The target is a DUF721 domain-containing protein from Flavobacteriia.

Target sequence: MSEWDERKRSGNAQPMKELVDKLMSAYQLQGKMTEMEVLSKWEEMMGKAVATRTTHLQIRMGVLILRLNSSVMRDELAHGKQIIIERVNQTAGKQIIHDVWFE

Starting antibody Fv, with VH and VL each numbered sequentially: VH: EVQLVQSGAEVKKPGASVKVSCKASGYRVSSGPVHWVRQAPGQGLEWIGGILALLDDIKYRQKFQGRVTMTADTSTSTVYMELSSLRSEDTAVYYCARAIIRGGSNSGTLAFGVWGQGTLVTVSS VL: DVQVTQSPSSLSASVGDRVTITCRSSQSLLDSNGKNKLSWYLHKPGKAPQLLIYEASNRASGVPDRFSGSGSGTDFTLTISSLQPEDFATYYCMQSLQSPYTFGQGTKVEIK

Predicted starting complex, target first:
Amino acid sequence: MSEWDERKRSGNAQPMKELVDKLMSAYQLQGKMTEMEVLSKWEEMMGKAVATRTTHLQIRMGVLILRLNSSVMRDELAHGKQIIIERVNQTAGKQIIHDVWFE
Amino acid sequence: EVQLVQSGAEVKKPGASVKVSCKASGYRVSSGPVHWVRQAPGQGLEWIGGILALLDDIKYRQKFQGRVTMTADTSTSTVYMELSSLRSEDTAVYYCARAIIRGGSNSGTLAFGVWGQGTLVTVSS
Amino acid sequence: DVQVTQSPSSLSASVGDRVTITCRSSQSLLDSNGKNKLSWYLHKPGKAPQLLIYEASNRASGVPDRFSGSGSGTDFTLTISSLQPEDFATYYCMQSLQSPYTFGQGTKVEIK
Repeated sequence: MSEWDERKRSGNAQPMKELVDKLMSAYQLQGKMTEMEVLSKWEEMMGKAVATRTTHLQIRMGVLILRLNSSVMRDELAHGKQIIIERVNQTAGKQIIHDVWFE
Repeated sequence: EVQLVQSGAEVKKPGASVKVSCKASGYRVSSGPVHWVRQAPGQGLEWIGGILALLDDIKYRQKFQGRVTMTADTSTSTVYMELSSLRSEDTAVYYCARAIIRGGSNSGTLAFGVWGQGTLVTVSS
Repeated sequence: DVQVTQSPSSLSASVGDRVTITCRSSQSLLDSNGKNKLSWYLHKPGKAPQLLIYEASNRASGVPDRFSGSGSGTDFTLTISSLQPEDFATYYCMQSLQSPYTFGQGTKVEIK
């Protein structure tokens, strides 16, 4: 755990700004790696039939972006958004999405 | 046009079970969750439960929990509802229904646009 | 559980009359996408129910223009602008915001 303390700014503000920027970038990268790891388990979460018809899968701003090449399956999955959200978040071990969006 | 065709009427004694089938038929087969709704004589419509087979998501109204089982056979486009430990108050017409399909929609619309013809289940001593 | 209550329980009307049926929910039916999860059905003895209106105000395919739905949140209305002979039936609203999905008690529209 890294803490920013204003009293540690004494001396040179540019190196402290650079350190804060690096910490924020690393924190954001860790979040993106978590998302990528969870989505790599898409077939495990949803089964082969869904996985083979998925053409785009991404998390953006807490929303799972999902594109399917079957309109019938897309409509069926739209009824199951809550189940999808639960499975993704359970696989992540924390809440990483709150909604699903079908492109 | 999609149709839902249900199995025929049944007469059962108290304590028995009934299994009603609901098969999608017609030249266009639609997808979506399948739900069961009943109407007892002189009563309104009552939701029993529903199944979304693709995700193995099954929901039952609590009063039927433990007595109802819903299953699906996707290879025959058929869903089943089995109700056990039957009582006289289970006498009703049982309907299966499917949600409407809204292409391009970003959420499922749970409104029952396609209904089976109904199956009368009579429970009498 | 979300409860929906219809008013009136029954009414008598003549062909050509304007008929209004209300449905009141115990809590708001707006979902996170701003959609009202309320639908209206027509039911005649010996027939399966027929969907009239979904998401409070959208007519289902093949439903005549004389049927309209309105309202949001907790209060909803089905209006039949000019009653036809085939419209004598029992009407139900249903909430589908959350399980268990629930129907109103029904409104029977009878010929005067």

All structures and binding outcomes described here are computed predictions, not measurements.

The first candidate carries VH L52A in CDR-H2, and its predicted grip on the target loosens sharply. The leucine rests against target E76 and H79, whereas the alanine variant cannot be placed with confidence. A methyl group is probably too short to cover this patch of helix. The starting design remains the current lead.

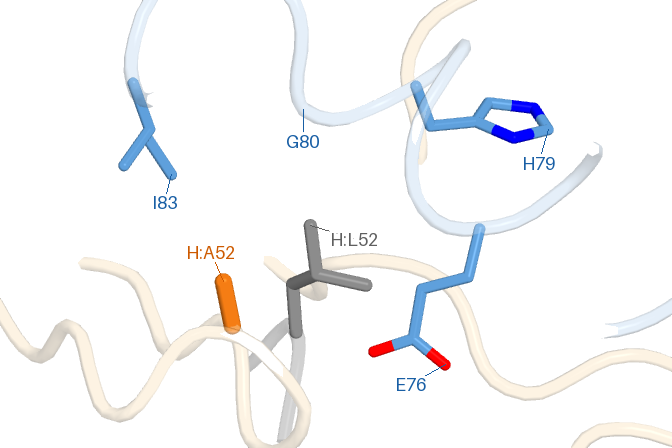
VH L52A near target E76 and H79, with the old side chain in gray, the new one in orange and target residues in blue. Throughout, dashed lines are the polar contacts of just the one model drawn; a bond that most other predictions lack is treated as absent in the text.

The next candidate combines VH S31Y, N106Y and S107Y, which, per the model, probably impair recognition severely. Both serines only graze the target, but N106 in CDR-H3 hydrogen-bonds to target K81 and the F102 backbone while lying against W101 and F102. No reliable complex emerges. Three bulky rings may crowd the interface, though none can be blamed individually.

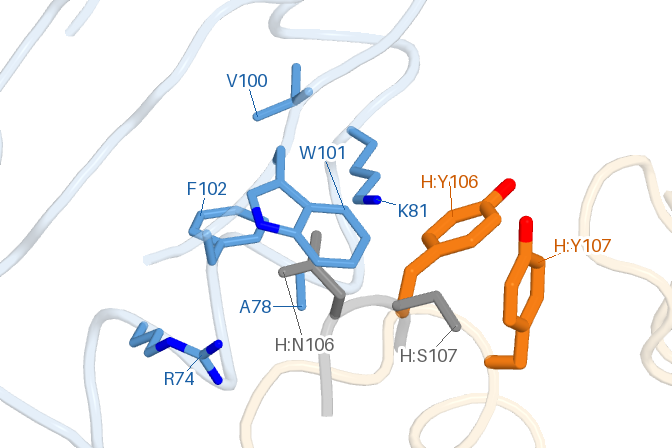
VH N106Y and S107Y, laid onto the earlier pose, near target K81, W101 and F102.

With VH S31N, I101P and S107R introduced, predicted affinity falls steeply. Of the original residues, only I101 makes substantial contact, against target D75. Proline could remove that support or bend CDR-H3, but the variant's position is too uncertain to separate the mutations.

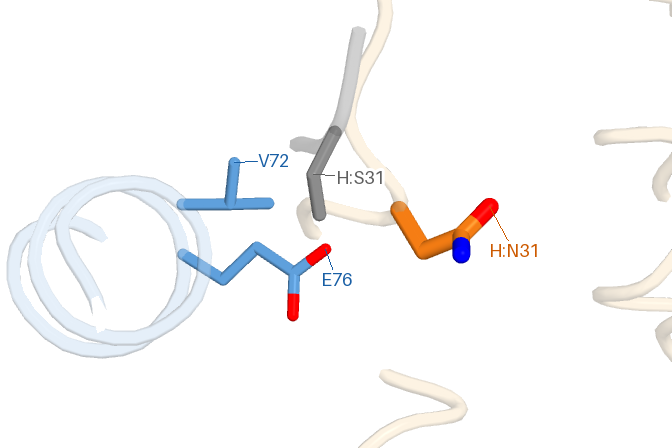
VH S31N beside target V72 and E76.

The VH N106S and G108F variant is likely to bind far less avidly than the current lead. G108 lies close enough to target A78 for a hydrogen bond between their backbones, so a phenyl ring may not fit. Serine at VH 106 may also fall short of target F102. No dependable structure is available to test either idea.

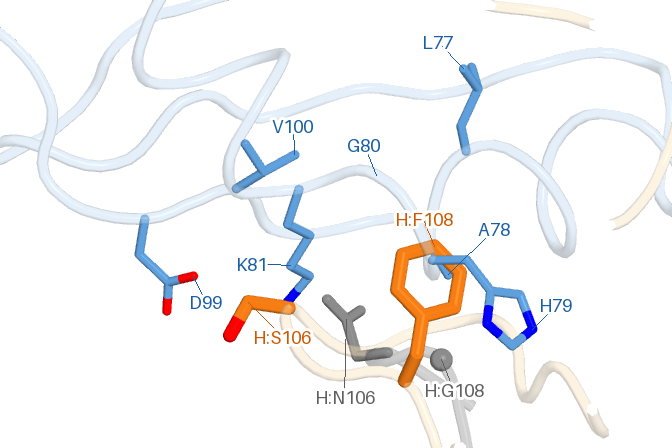
VH N106S and G108F, laid onto the earlier pose, near target A78, H79 and K81.

Against the target, VH N106Q makes for a better predicted binder. Glutamine keeps the packing on target W101 and F102, the hydrogen bond to the F102 backbone and its own backbone bond to K81, although a further bond to K81 drops out. Its extra methylene may let the amide meet the target strand more comfortably, but the contacts alone do not explain the gain. This candidate becomes the current lead.

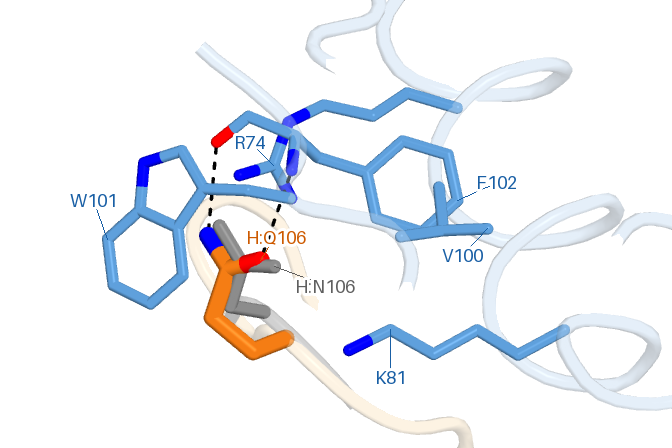
VH N106Q beside target K81, W101 and F102.

For VH L54N, I100N and T109Y together, the computed verdict is strongly destabilizing for binding. L54 in CDR-H2 nestles among target V50, M73, E76 and L77, while the other two residues only brush the surface around H79. The variant has no convincing placement. A polar amide plausibly suits the largely hydrophobic L54 site poorly, though that mutation is not isolated.

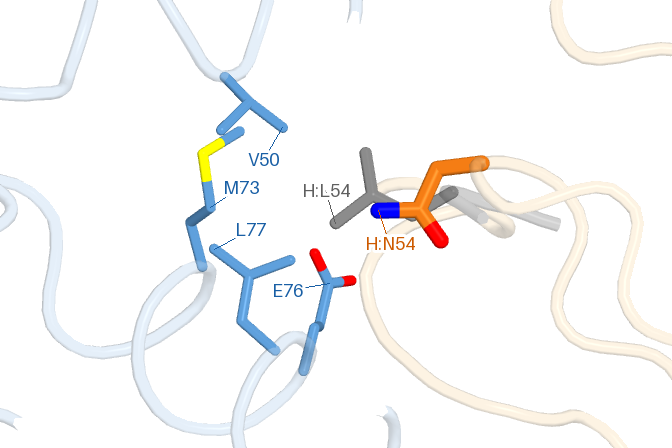
VH L54N, laid onto the earlier pose, among target V50, M73, E76 and L77.

With VH D57Y in CDR-H2, the modelled grip loosens. Tyrosine leans on target I83 just as aspartate does, but VH L52 loses contact with target H79, and VH L55 with target G80. The larger ring seems to unsettle its neighbors without gaining a new partner, and aspartate is kept.

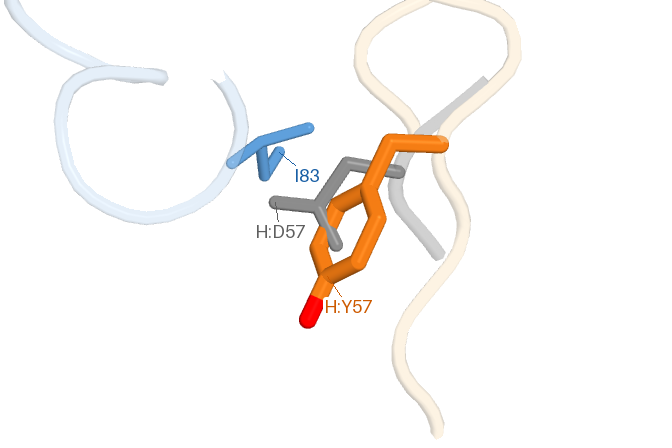
VH D57Y beside target I83.

Per the model, VH G103R together with VL N33Y probably enhances recognition. In CDR-L1, the asparagine has no lasting target contact, whereas tyrosine reaches far enough to hydrogen-bond with target K81 and D99. In CDR-H3, the glycine skims target R74, while arginine lies against the oppositely charged D75.

Nearby, the VH G104 backbone gains bonds to target R74 and D75, as VH R102 loses its backbone bond to D75 and VH L55 its contact with G80. Both mutations enter the current lead, with their separate contributions unresolved.

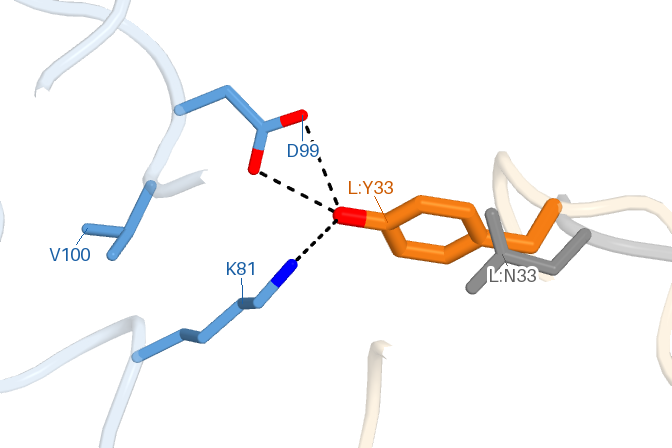
VL N33Y beside target K81 and D99.

With VH T109S introduced in CDR-H3, predicted affinity holds about steady. Either residue makes only glancing contact with target H79, so the threonine methyl group appears to contribute little. The current lead is unchanged.

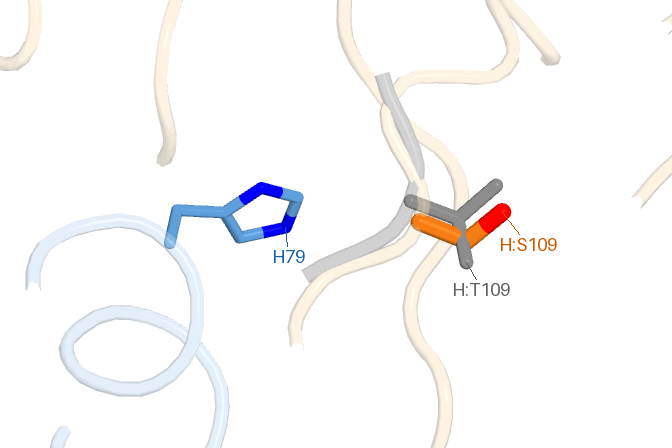
VH T109S beside target H79.

The VH L54F and Q106S variant is expected to bind much less avidly than the current lead. No trustworthy arrangement is found for it. Phenylalanine may be too bulky for the site that leucine fills by target V50, M73 and L77, and serine too short to replace glutamine against target W101 and F102. Either could account for the loss.

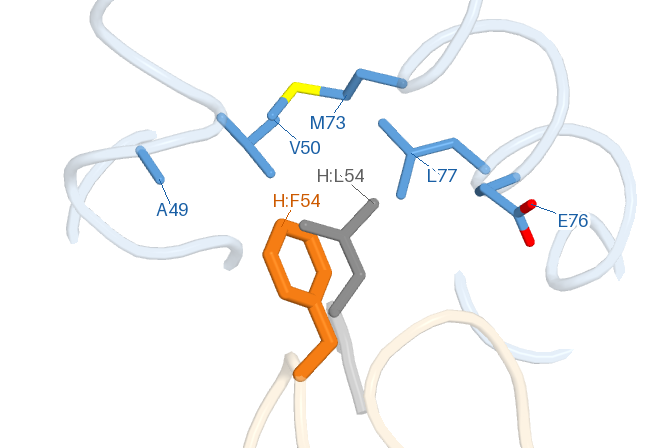
VH L54F among target V50, M73 and L77.

VH R103Y makes for an essentially unchanged binder in the prediction. The side chain trades target D75 for S71. VH G104 loses its backbone bonds to target R74 and D75, while VH R102 regains its bond to D75 and VH L55 its contact with G80. These exchanges may cancel, suggesting that a positive charge here is dispensable. The current lead keeps arginine.

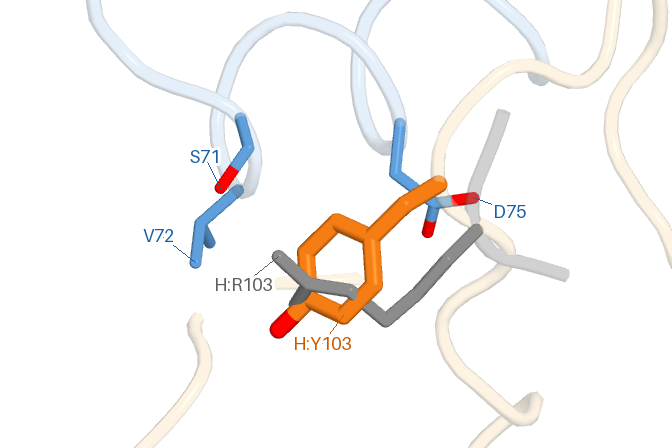
VH R103Y near target S71 and D75.

For VH R102K, G108A and T109S, all in CDR-H3, the computed verdict is stabilizing for binding. Alanine replaces glycine's backbone bond to target A78 with packing against A78 and H79. VH 102 and 109 stay at the fringes of target D75 and H79, respectively, and VH G104 loses its bond to target R74. A methyl group filling a small gap is an attractive explanation, especially as T109S alone is neutral, but R102K may contribute. All three mutations join the current lead.

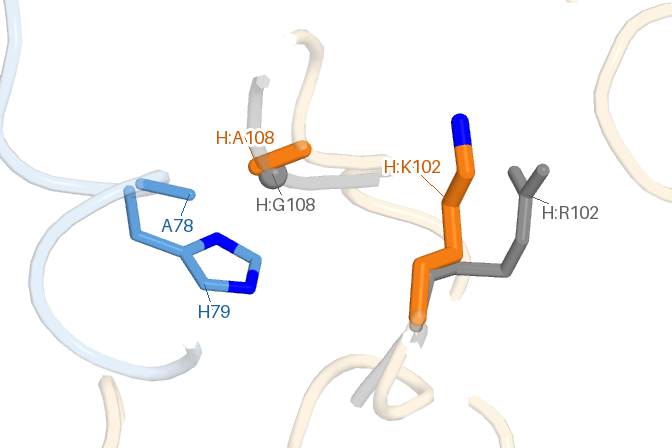
VH G108A and R102K, shown with target A78 and H79.

With VH D57K, G104N and A108N, the predicted grip loosens greatly. K57 still touches target I83, N104 keeps the backbone bond to target D75, and N108 retains the packing on target A78 and H79 while adding a bond to the D75 backbone. Elsewhere, however, hydrogen bonds from VH S31 to target E76 and from VH Q106 to target K81, both present in the current lead, disappear. The larger side chains may shift the loops enough to outweigh a local gain.

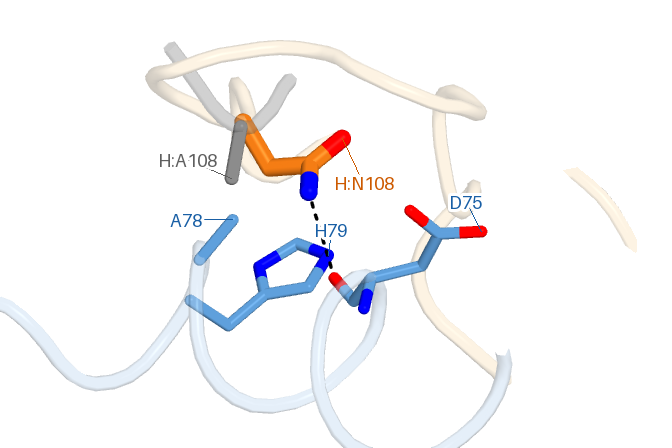
VH A108N beside target D75, A78 and H79.

Per the model, VH G32E, G104E and S105M probably impair recognition severely. G32 in CDR-H1 sits at the edge of target E76, and the backbones of VH 104 and 105 bond to target D75 and R74. The variant cannot be positioned reliably. Glutamates beside acidic target residues could be repelled, and replacing glycines could strain the loops.

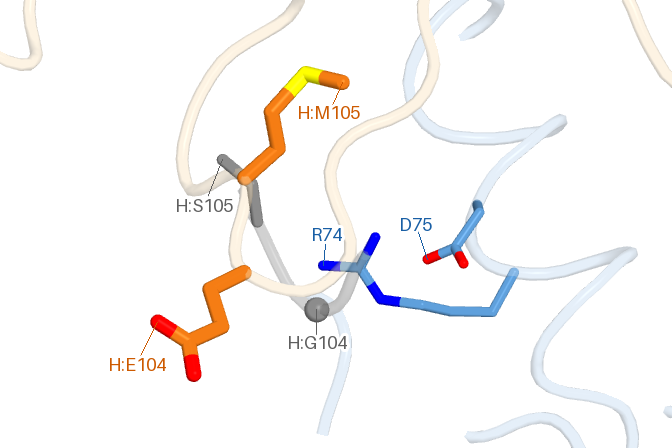
VH S105M and G104E, laid onto the earlier pose, near target R74 and D75.

With VH Q106N and VL Y33N restoring two starting residues, predicted affinity falls. Asparagine at VH 106 keeps its contacts with target W101 and F102 but loses a hydrogen bond to K81, and VL 33 no longer reaches target K81 or D99. The longer side chains seem better suited here, although the pair does not reveal each one's share. Neither reversion is kept.

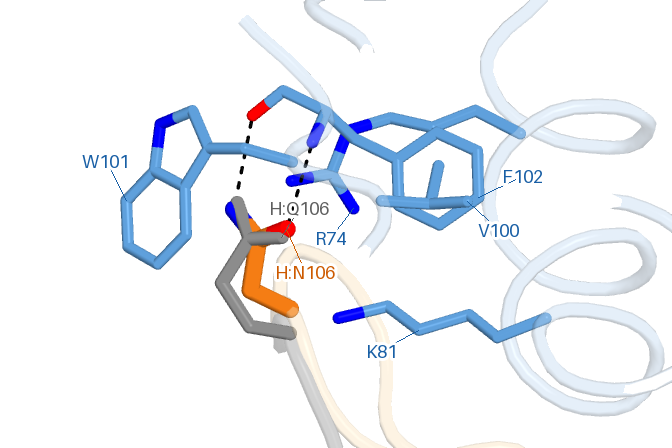
VH Q106N beside target K81, W101 and F102.

The VH Q106E variant is likely to bind far less avidly than the current lead. Glutamine bonds to target K81 and the F102 backbone, whereas glutamate, despite its similar shape, yields no credible complex. It adds a negative charge and lacks the amide's hydrogen-bond donor, which may be needed to pair with a backbone carbonyl. The nearby lysine apparently does not compensate.

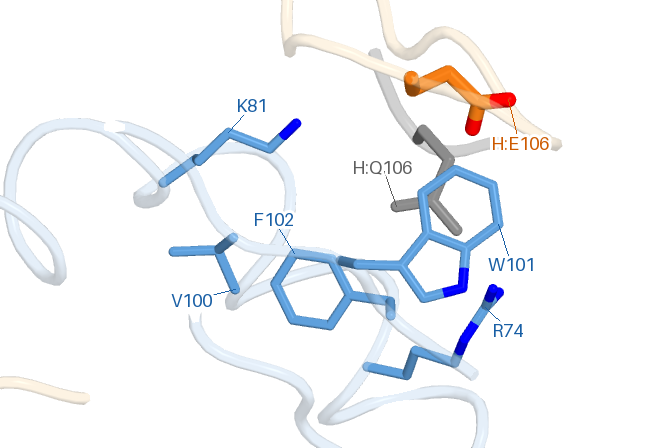
VH Q106E near target R74, K81 and F102.

VH A99T with Q106F makes for a much worse predicted binder. A99, at the base of CDR-H3, scarcely meets target H79, while Q106 is closely engaged with target K81, W101 and F102. The variant's binding geometry is unresolved. Phenylalanine cannot reproduce the amide's hydrogen bonds, a plausible cause, though threonine may also disturb the loop.

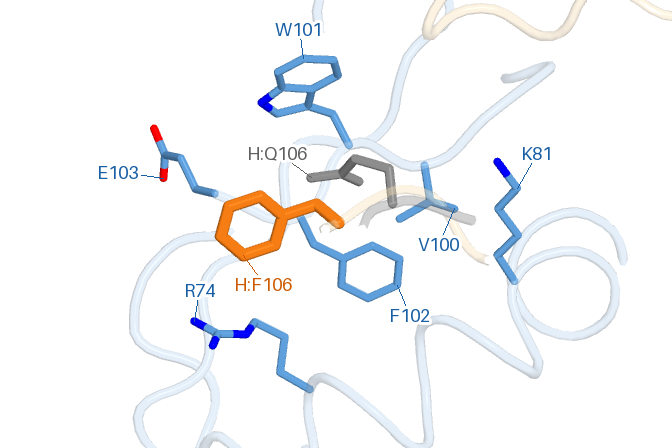
VH Q106F near target K81, W101 and F102.

The best design overall carries VH R102K, G103R, N106Q, G108A and T109S with VL N33Y. It is predicted to bind far better than the starting design, and its interface is modelled with confidence.

Final sequence: VH: EVQLVQSGAEVKKPGASVKVSCKASGYRVSSGPVHWVRQAPGQGLEWIGGILALLDDIKYRQKFQGRVTMTADTSTSTVYMELSSLRSEDTAVYYCARAIIKRGSQSASLAFGVWGQGTLVTVSS VL: DVQVTQSPSSLSASVGDRVTITCRSSQSLLDSYGKNKLSWYLHKPGKAPQLLIYEASNRASGVPDRFSGSGSGTDFTLTISSLQPEDFATYYCMQSLQSPYTFGQGTKVEIK

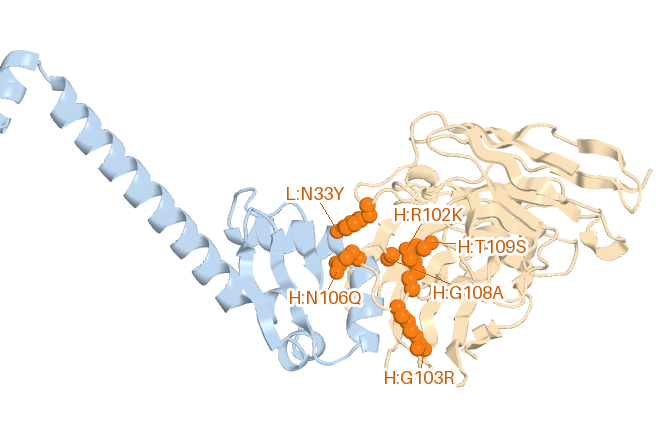
The final complex, with the target in pale blue, the binder in pale orange and side chains that differ from the start as orange spheres.

The predictions favor a binder that covers the target's helical surface with nonpolar side chains and meets the adjoining strand with hydrogen bonds. Leucines suit CDR-H2: VH L52 joins VH P33 on target H79, VH L54 covers target V50, M73 and L77, and VH L55 covers target M46, L77, G80, I83 and I84. At the strand, VH 106 favors a neutral amide, preferably glutamine, against target W101 and F102.

Tyrosine at VL 33, reaching target K81 and D99, and a small alanine at VH 108, against target A78 and H79, both belong to favored combinations. VH S31, I101 and the backbone of VH 104 and 105 hold the target stretch from R74 to E76, while VH 103 and 109 tolerate some variation.

The predictions disfavor alanine at VH 52, tyrosine at VH 57 and glutamate at VH 106. On the weaker evidence of combined mutations, they also argue against replacing VH L54, putting serine or an aromatic ring at VH 106, enlarging VH 108 beyond alanine, or placing acidic side chains near target D75 and E76.